The target is the twitching motility protein PilT.

Target sequence: MGIDTNVLLRMVLNDDAEQRVKALAFGEGLSAGAPGFVSLIVLVEFSWSLISRYRLPKEQMQAAIQRLLKIKTLLFEDFDAIVVALERSNSPQVDFADALIAEHNRNLGCSHTVTFDQRAAKSIASMELLA

Starting antibody Fv, numbered sequentially along each chain: VH: QVQLVQSGAEVKKPGASVKVSCKASGYTFTSSDINWVRQATGQGLEWMGWMNPKDGSTGYAQKFQGRVTMTRNTSISTAYMELSSLRSEDTAVYYCAREPPLFNILSPDDLIVWGQGTTVTVSS VL: QSVLTQPPSVSAAPGQKVTISCSGSSSNIGALFVYWYQQLPGTAPKLLIYSNSKRPSGIPDRFSGSKSGTSATLGITGLQTGDEADYYCGTWDTSVPYADVFGGGTKLTVL

Computed backbone of the complex, before any changes:
Amino acid sequence: MGIDTNVLLRMVLNDDAEQRVKALAFGEGLSAGAPGFVSLIVLVEFSWSLISRYRLPKEQMQAAIQRLLKIKTLLFEDFDAIVVALERSNSPQVDFADALIAEHNRNLGCSHTVTFDQRAAKSIASMELLA
Amino acid sequence: QVQLVQSGAEVKKPGASVKVSCKASGYTFTSSDINWVRQATGQGLEWMGWMNPKDGSTGYAQKFQGRVTMTRNTSISTAYMELSSLRSEDTAVYYCAREPPLFNILSPDDLIVWGQGTTVTVSS
Amino acid sequence: QSVLTQPPSVSAAPGQKVTISCSGSSSNIGALFVYWYQQLPGTAPKLLIYSNSKRPSGIPDRFSGSKSGTSATLGITGLQTGDEADYYCGTWDTSVPYADVFGGGTKLTVL
Repeated sequence: MGIDTNVLLRMVLNDDAEQRVKALAFGEGLSAGAPGFVSLIVLVEFSWSLISRYRLPKEQMQAAIQRLLKIKTLLFEDFDAIVVALERSNSPQVDFADALIAEHNRNLGCSHTVTFDQRAAKSIASMELLA
Repeated sequence: QVQLVQSGAEVKKPGASVKVSCKASGYTFTSSDINWVRQATGQGLEWMGWMNPKDGSTGYAQKFQGRVTMTRNTSISTAYMELSSLRSEDTAVYYCAREPPLFNILSPDDLIVWGQGTTVTVSS
Repeated sequence: QSVLTQPPSVSAAPGQKVTISCSGSSSNIGALFVYWYQQLPGTAPKLLIYSNSKRPSGIPDRFSGSKSGTSATLGITGLQTGDEADYYCGTWDTSVPYADVFGGGTKLTVL
């Protein structure tokens, strides 16, 4: 069962009480036989929404992701890449989503990731600025 | 006021079993995992395993695999830990602890809660 | 042997500051948030710090936490005799599914 970004947002935020009740009830209904699936697309959008839209500190966004990872009824696309991205994003200059993109590409066999983002290229060893 | 109240102290002989209870109140019992942790006298904390009260699923530390059983009775909001084939090295205080609810992620007041501990003494 | 490494003891006089270290790895402290417990003699552990640096309600701000790389630090200022306790760091470890790991504990003596 796939989980959309807005469902995850309602689980962590108190911005819509009706939808939050529904999101929490959905989460409690998951099981080993009917797990929830969180794609990397959803997780990247989730992280950007928390930081950019809801203005949460990076540490709170990291806390939210860490807690989601511990939920035994959730399955994650490229779990190991998420763990690496959490650690790399402890550095203030490293964005979680950029670290996740780079690590996911590396896990798919890419030697590096090209970007126009100078900050990402400088802070993430496997990212290279496209000149 | 989330609260975990454990059963009383136990004295056992080597080879026996012990079953410690942990009664929960102040929250929805099925919404959070219960962990069991023990502490021998003068020693650190040792994680034994987790139990999900909703479906009864468990995960045990390798050291206790085959000797520990973690269960619950949801109708009375009570978790149980049973340890068999007791040895003198199993003498410890046994704690239950409730993890924060799985899907209430950013609540600052919904944190891990410990039971008061249950002393189990294993002696000849 | 504990997965997380703490010094076995620290001491300082009343009113002074002490720090307690906790060393781990990329699969635990490096990627994940650290919590700290205070355990007074004969009592259950009490949550002191969560999410690396946050205090639960009722914990005074003279207790602080931080994390750098694969190490975490608990700081205690304005030491009081009531602070004599064992202090444990803990976290989750992604290399062992769903396992909590703890430090070996640090005994704080207030002289």

All structures and binding outcomes here are predicted, not measured.

## Mutant 1

Relative to the starting design, is heavy D33T / light G30L a tighter or a looser predicted binder?

Far looser. Heavy D33 normally forms a salt bridge with target K72, and the light G30 backbone hydrogen-bonds to target N90. The mutant cannot be placed reliably on PilT, so its contacts offer no explanation. The starting design remains the working design.

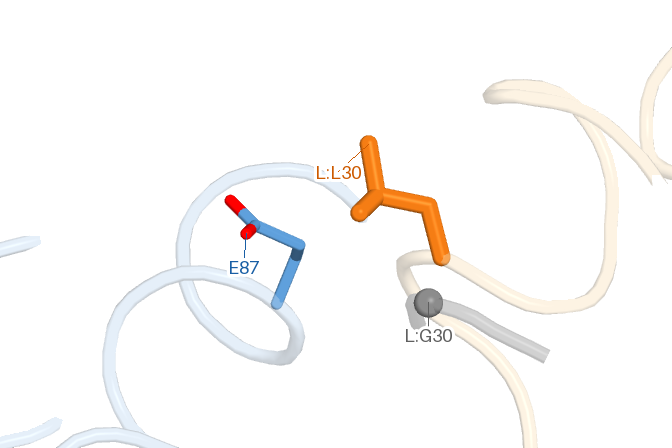
Light G30L near target E87, with the old side chain gray, the new one orange and the target blue. The close-ups each come from a single predicted structure, whose polar contacts are dashed; the description keeps to bonds found in a majority of the models.

## Mutant 2

Does heavy F103W / light S95K gain or lose predicted affinity compared with the working design?

It gains affinity, and both substitutions are kept. At heavy 103, in CDR-H3, tryptophan retains phenylalanine's contacts with target M11, G27 and I71 and adds E28 and L74, though heavy K54 stops resting against E28. Light 95 makes no lasting contact either way, so the larger ring is the likelier cause.

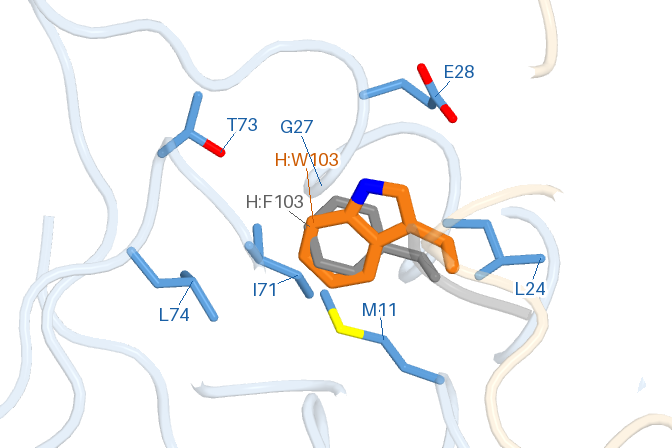
Heavy F103W among target M11, G27, E28, I71 and L74.

## Mutant 3

Is heavy S31G/P101E predicted to strengthen or weaken binding?

It is predicted to strengthen it, and becomes the working design. Heavy 31 has no stable contact before or after, and heavy 101 keeps its backbone hydrogen bond to target R67. The contacts do not explain the gain.

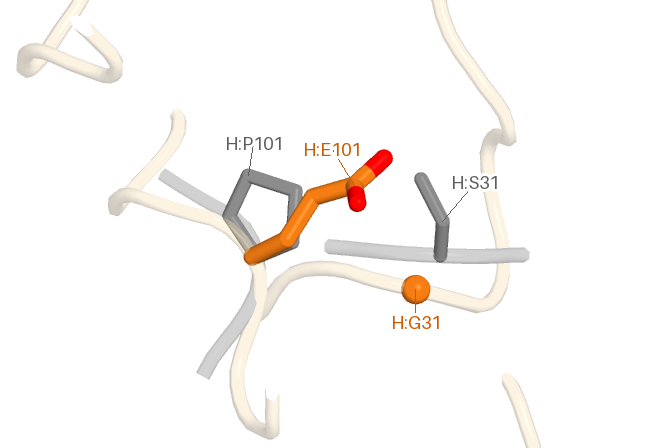
Heavy P101E and S31G, with no target residue near enough to draw.

## Mutant 4

Is heavy E99D/W103F expected to bind more tightly than the working design?

No, predicted binding is weaker. The shorter heavy D99 still pairs with target K70. Heavy F103 gains target L24 and a backbone hydrogen bond to R20 but gives up G27, E28, L30 and L74. Heavy L102 and I105 also lose contacts, suggesting that CDR-H3 sits less snugly.

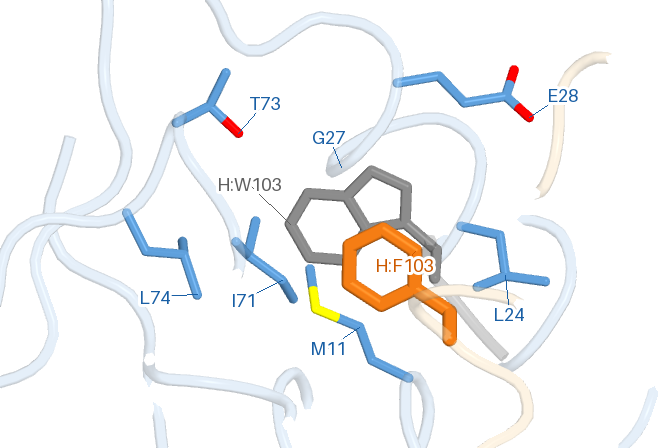
Heavy W103F among target M11, L24, G27, E28, I71 and L74.

## Mutant 5

Does light A31L/Y98G do anything to predicted binding?

Yes, it weakens it greatly. In the working design, light A31 touches target V83, and light Y98 lies against target K70 and K72. No dependable complex emerges for the mutant, so crowding by leucine and loss of the aromatic ring are only possible causes.

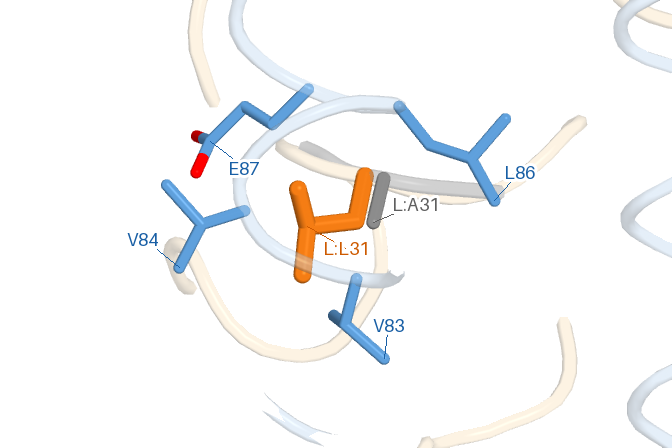
Light A31L, laid onto the earlier design's pose, near target V83, V84, L86 and E87.

## Mutant 6

Is light S26A/G30L modelled as a tighter or a looser binder than the working design?

Far looser. Alanine removes the light S26 hydroxyl that hydrogen-bonds to target E87. Light L30 keeps the backbone bond to target N90 but presses against E87. Giving an acid a greasy neighbor in place of a polar partner is plausibly costly.

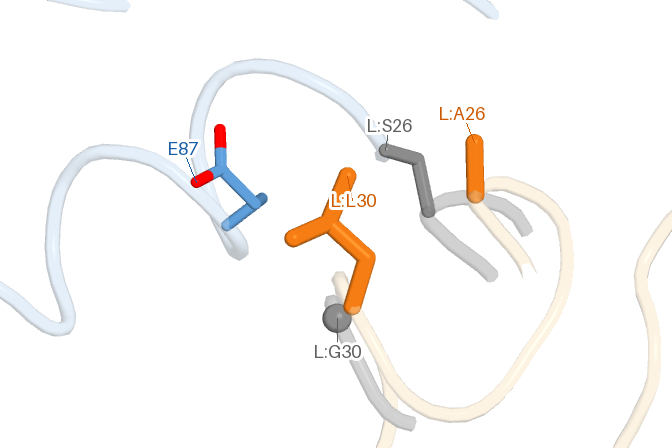
Light G30L and S26A beside target E87.

## Mutant 7

Does heavy W103Y / light T94V gain or lose predicted affinity?

It loses affinity. Light V94 touches target F79 and V83 just as threonine does. Heavy Y103 behaves like the phenylalanine in mutant 4, exchanging target G27, E28, L30 and L74 for L24 and R20, while heavy I105 and L106 lose contacts. A single ring seems to fill this site less well.

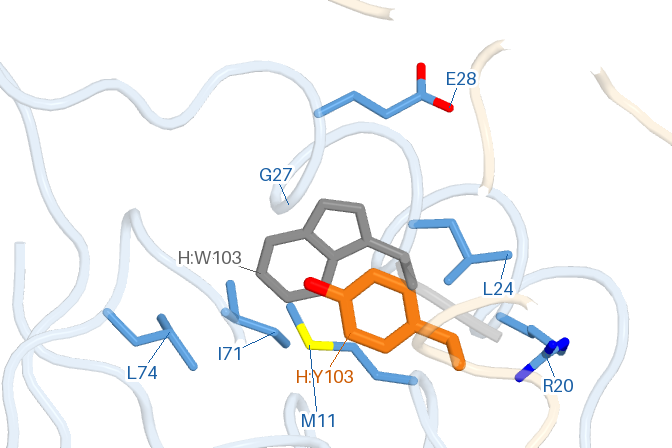
Heavy W103Y among target M11, R20, L24, G27, E28, I71 and L74.

## Mutant 8

Is heavy E99D/N104D predicted to strengthen or weaken binding?

It is predicted to weaken it. Heavy D99 loses the salt bridge to target K70. Heavy D104 turns a hydrogen bond with target R20 into a salt bridge but drops its backbone bond to target R67. The new charge pair apparently cannot cover the losses.

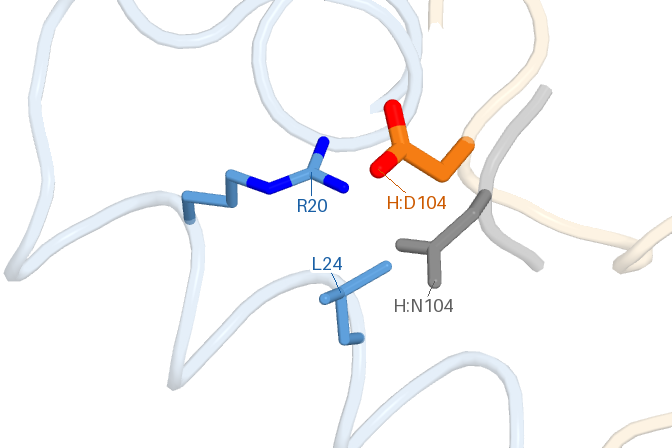
Heavy N104D near target R20 and L24.

## Mutant 9

Is heavy E99D/L102R expected to bind more tightly than the working design?

Yes, predicted binding is tighter, and both substitutions carry forward. Heavy R102 keeps leucine's contact with target I71 and takes over from heavy K54 in a salt bridge with target E28. Heavy D99 only grazes its former partner, target K70, so the gain probably comes from arginine's long, positively tipped side chain.

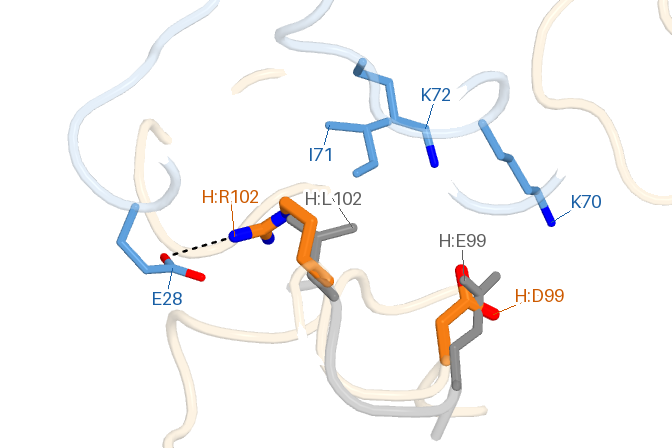
Heavy L102R and E99D with target E28, K70, I71 and K72.

## Mutant 10

Relative to the working design, is heavy W50Q / light W92L a tighter or a looser predicted binder?

Far looser. Heavy Q50 still touches target K72 and adds a hydrogen bond, but the heavy D33 salt bridge to that lysine disappears. Light L92 loses tryptophan's hold on target L69 and K70, and other light-chain contacts lapse. The broad rings may brace this region.

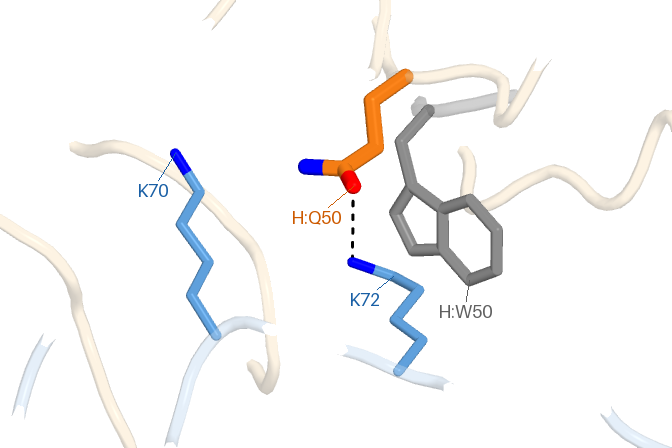
Heavy W50Q beside target K70 and K72.

## Mutant 11

Does heavy P100E / light G30Y gain or lose predicted affinity?

It loses a great deal. Where proline only skims target R67, heavy E100 forms salt bridges with R67 and K70. However, light Y30 leans on target E87 and loses the backbone bond to N90, while light S26 and F33 lose hydrogen bonds too. As in mutant 6, bulk at light 30 may disturb CDR-L1.

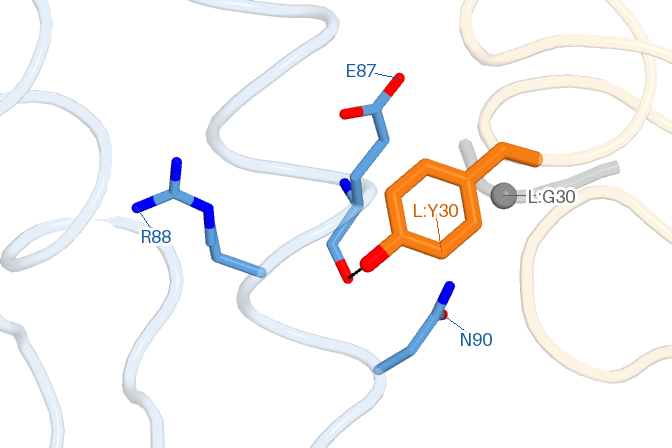
Light G30Y near target E87, R88 and N90.

## Mutant 12

Is heavy W103F / light T94V predicted to strengthen or weaken binding?

It is predicted to weaken it. Light V94 again preserves threonine's contacts. Heavy F103 no longer reaches target L30 or L74 and, lacking tryptophan's ring NH, cannot hydrogen-bond to the target G27 backbone. Those losses are the likely cause.

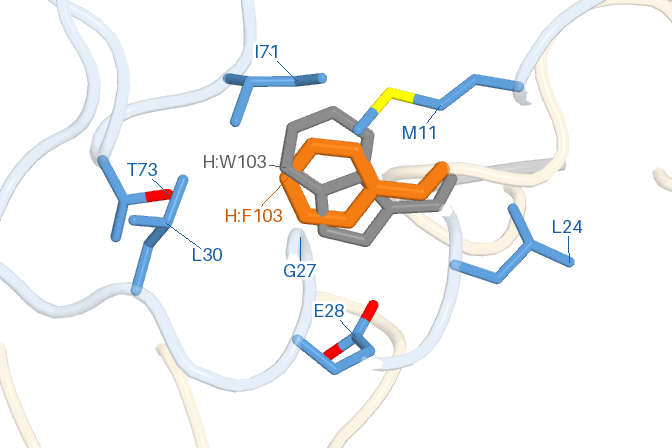
Heavy W103F among target M11, G27, E28, L30 and I71.

## Mutant 13

Is heavy R102W / light K54L expected to bind more tightly than the working design?

No, predicted binding is much weaker. Heavy W102 still touches target I71 but cannot form the salt bridge with E28, and heavy W103 also slips off that glutamate. Light L54 loses a marginal contact with target E59. Each substitution removes a positive charge near an acid, so both may contribute.

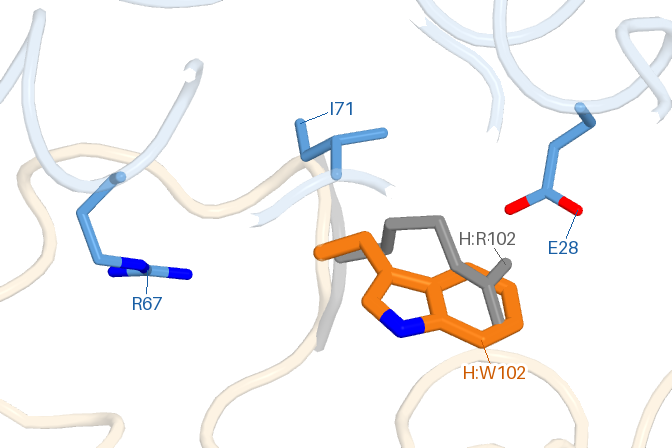
Heavy R102W near target E28, R67 and I71.

## Mutant 14

Does light K54L/Y98S change predicted binding at all?

Yes, it weakens it. Light Y98 lies along target K70 and K72, whereas the small serine merely brushes K72. Light L54 again loses the faint contact with target E59. The missing ring is the more visible loss, though its effect is not isolated.

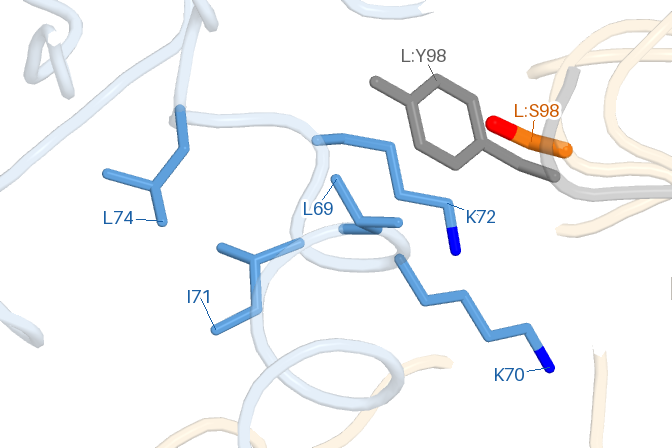
Light Y98S beside target K70, I71 and K72.

## Mutant 15

Is light Y98F/D100I modelled as a tighter or a looser binder than the working design?

Far looser. Light F98 keeps tyrosine's contacts with target K70 and K72, but light I100 gives up the salt bridge to K70 and finds nothing in its place. Depriving that lysine of its acidic partner probably does most of the damage.

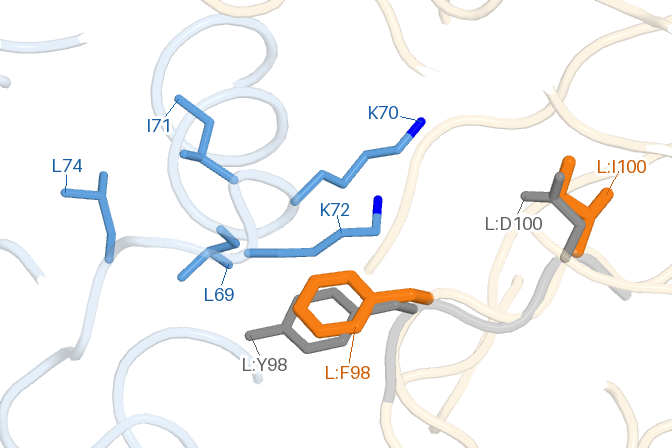
Light Y98F and D100I near target L69, K70 and K72.

## Mutant 16

Does heavy W103F / light K54L gain or lose predicted affinity?

It loses affinity. Heavy F103 forfeits target L30, L74 and the hydrogen bond to G27, while light L54 no longer brushes target E59. Heavy N104 and I105 also lose backbone bonds to target R67, suggesting that the disturbance spreads along CDR-H3.

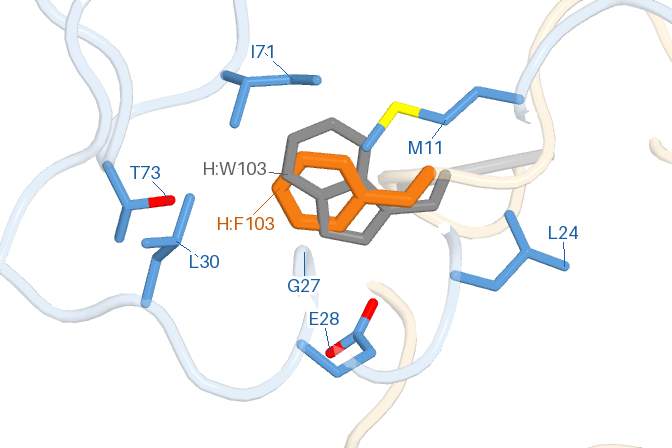
Heavy W103F with target M11, L24, G27, L30 and I71.

## Mutant 17

Is heavy R102F/W103F predicted to strengthen or weaken binding?

It is predicted to weaken it. Heavy F102 loses the salt bridge to target E28 and hardly reaches I71. Heavy F103 picks up target L24 but sheds E28, L30, L74 and the hydrogen bond to G27. Purely nonpolar rings seem a poor match for this partly polar patch.

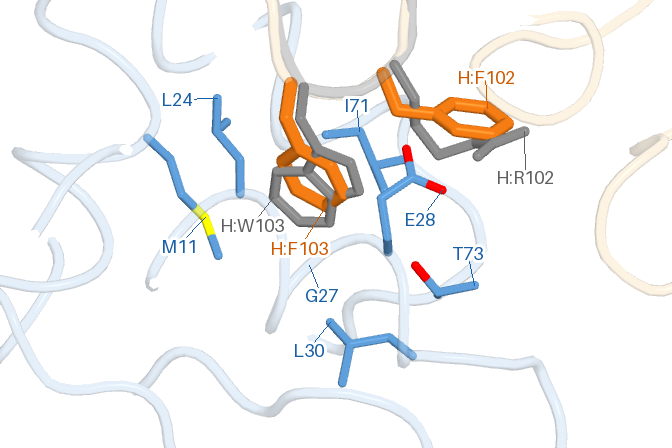
Heavy W103F and R102F among target M11, L24, G27, E28 and I71.

## What PilT wants from a binder

The best design comes from mutant 9 and carries heavy S31G/E99D/P101E/L102R/F103W with light S95K. It is predicted to bind far better than the starting design, and its interface is modelled with confidence.

Final sequence: VH: QVQLVQSGAEVKKPGASVKVSCKASGYTFTGSDINWVRQATGQGLEWMGWMNPKDGSTGYAQKFQGRVTMTRNTSISTAYMELSSLRSEDTAVYYCARDPERWNILSPDDLIVWGQGTTVTVSS VL: QSVLTQPPSVSAAPGQKVTISCSGSSSNIGALFVYWYQQLPGTAPKLLIYSNSKRPSGIPDRFSGSKSGTSATLGITGLQTGDEADYYCGTWDTKVPYADVFGGGTKLTVL

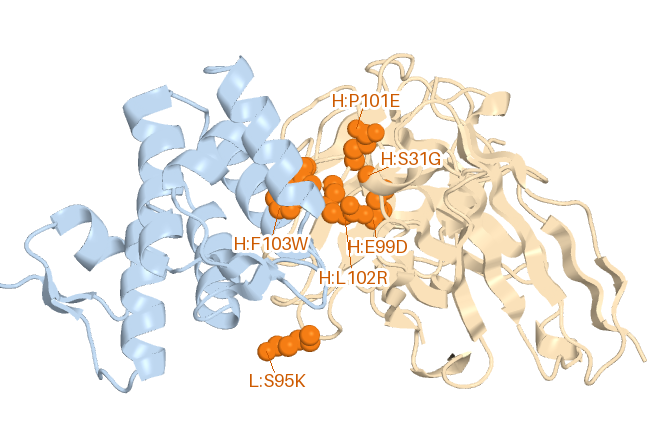
The whole final complex, with PilT pale blue, the antibody pale orange and side chains that differ from the start as orange spheres.

Because substitutions come in pairs, each position's role is an inference. In CDR-H3, the predictions favor tryptophan at heavy 103, which covers target M11, L30, I71 and L74 and hydrogen-bonds to the G27 backbone. They also favor arginine at heavy 102, opposite target E28. Heavy I105 and L106, never varied, add nonpolar contacts around target V12 and A64.

Around target K70 and K72, the predictions favor acids at light 100 and heavy 33, together with aromatic rings at heavy 50, light 92 and light 98. Near target E87 and N90, they favor keeping serine at light 26 and glycine at light 30.

They disfavor bulk at light 30, smaller rings at heavy 103, uncharged aromatics at heavy 102, and stripping the target lysines of their surrounding rings or light D100. An added salt bridge does not guarantee tighter predicted binding when other contacts are lost along with it.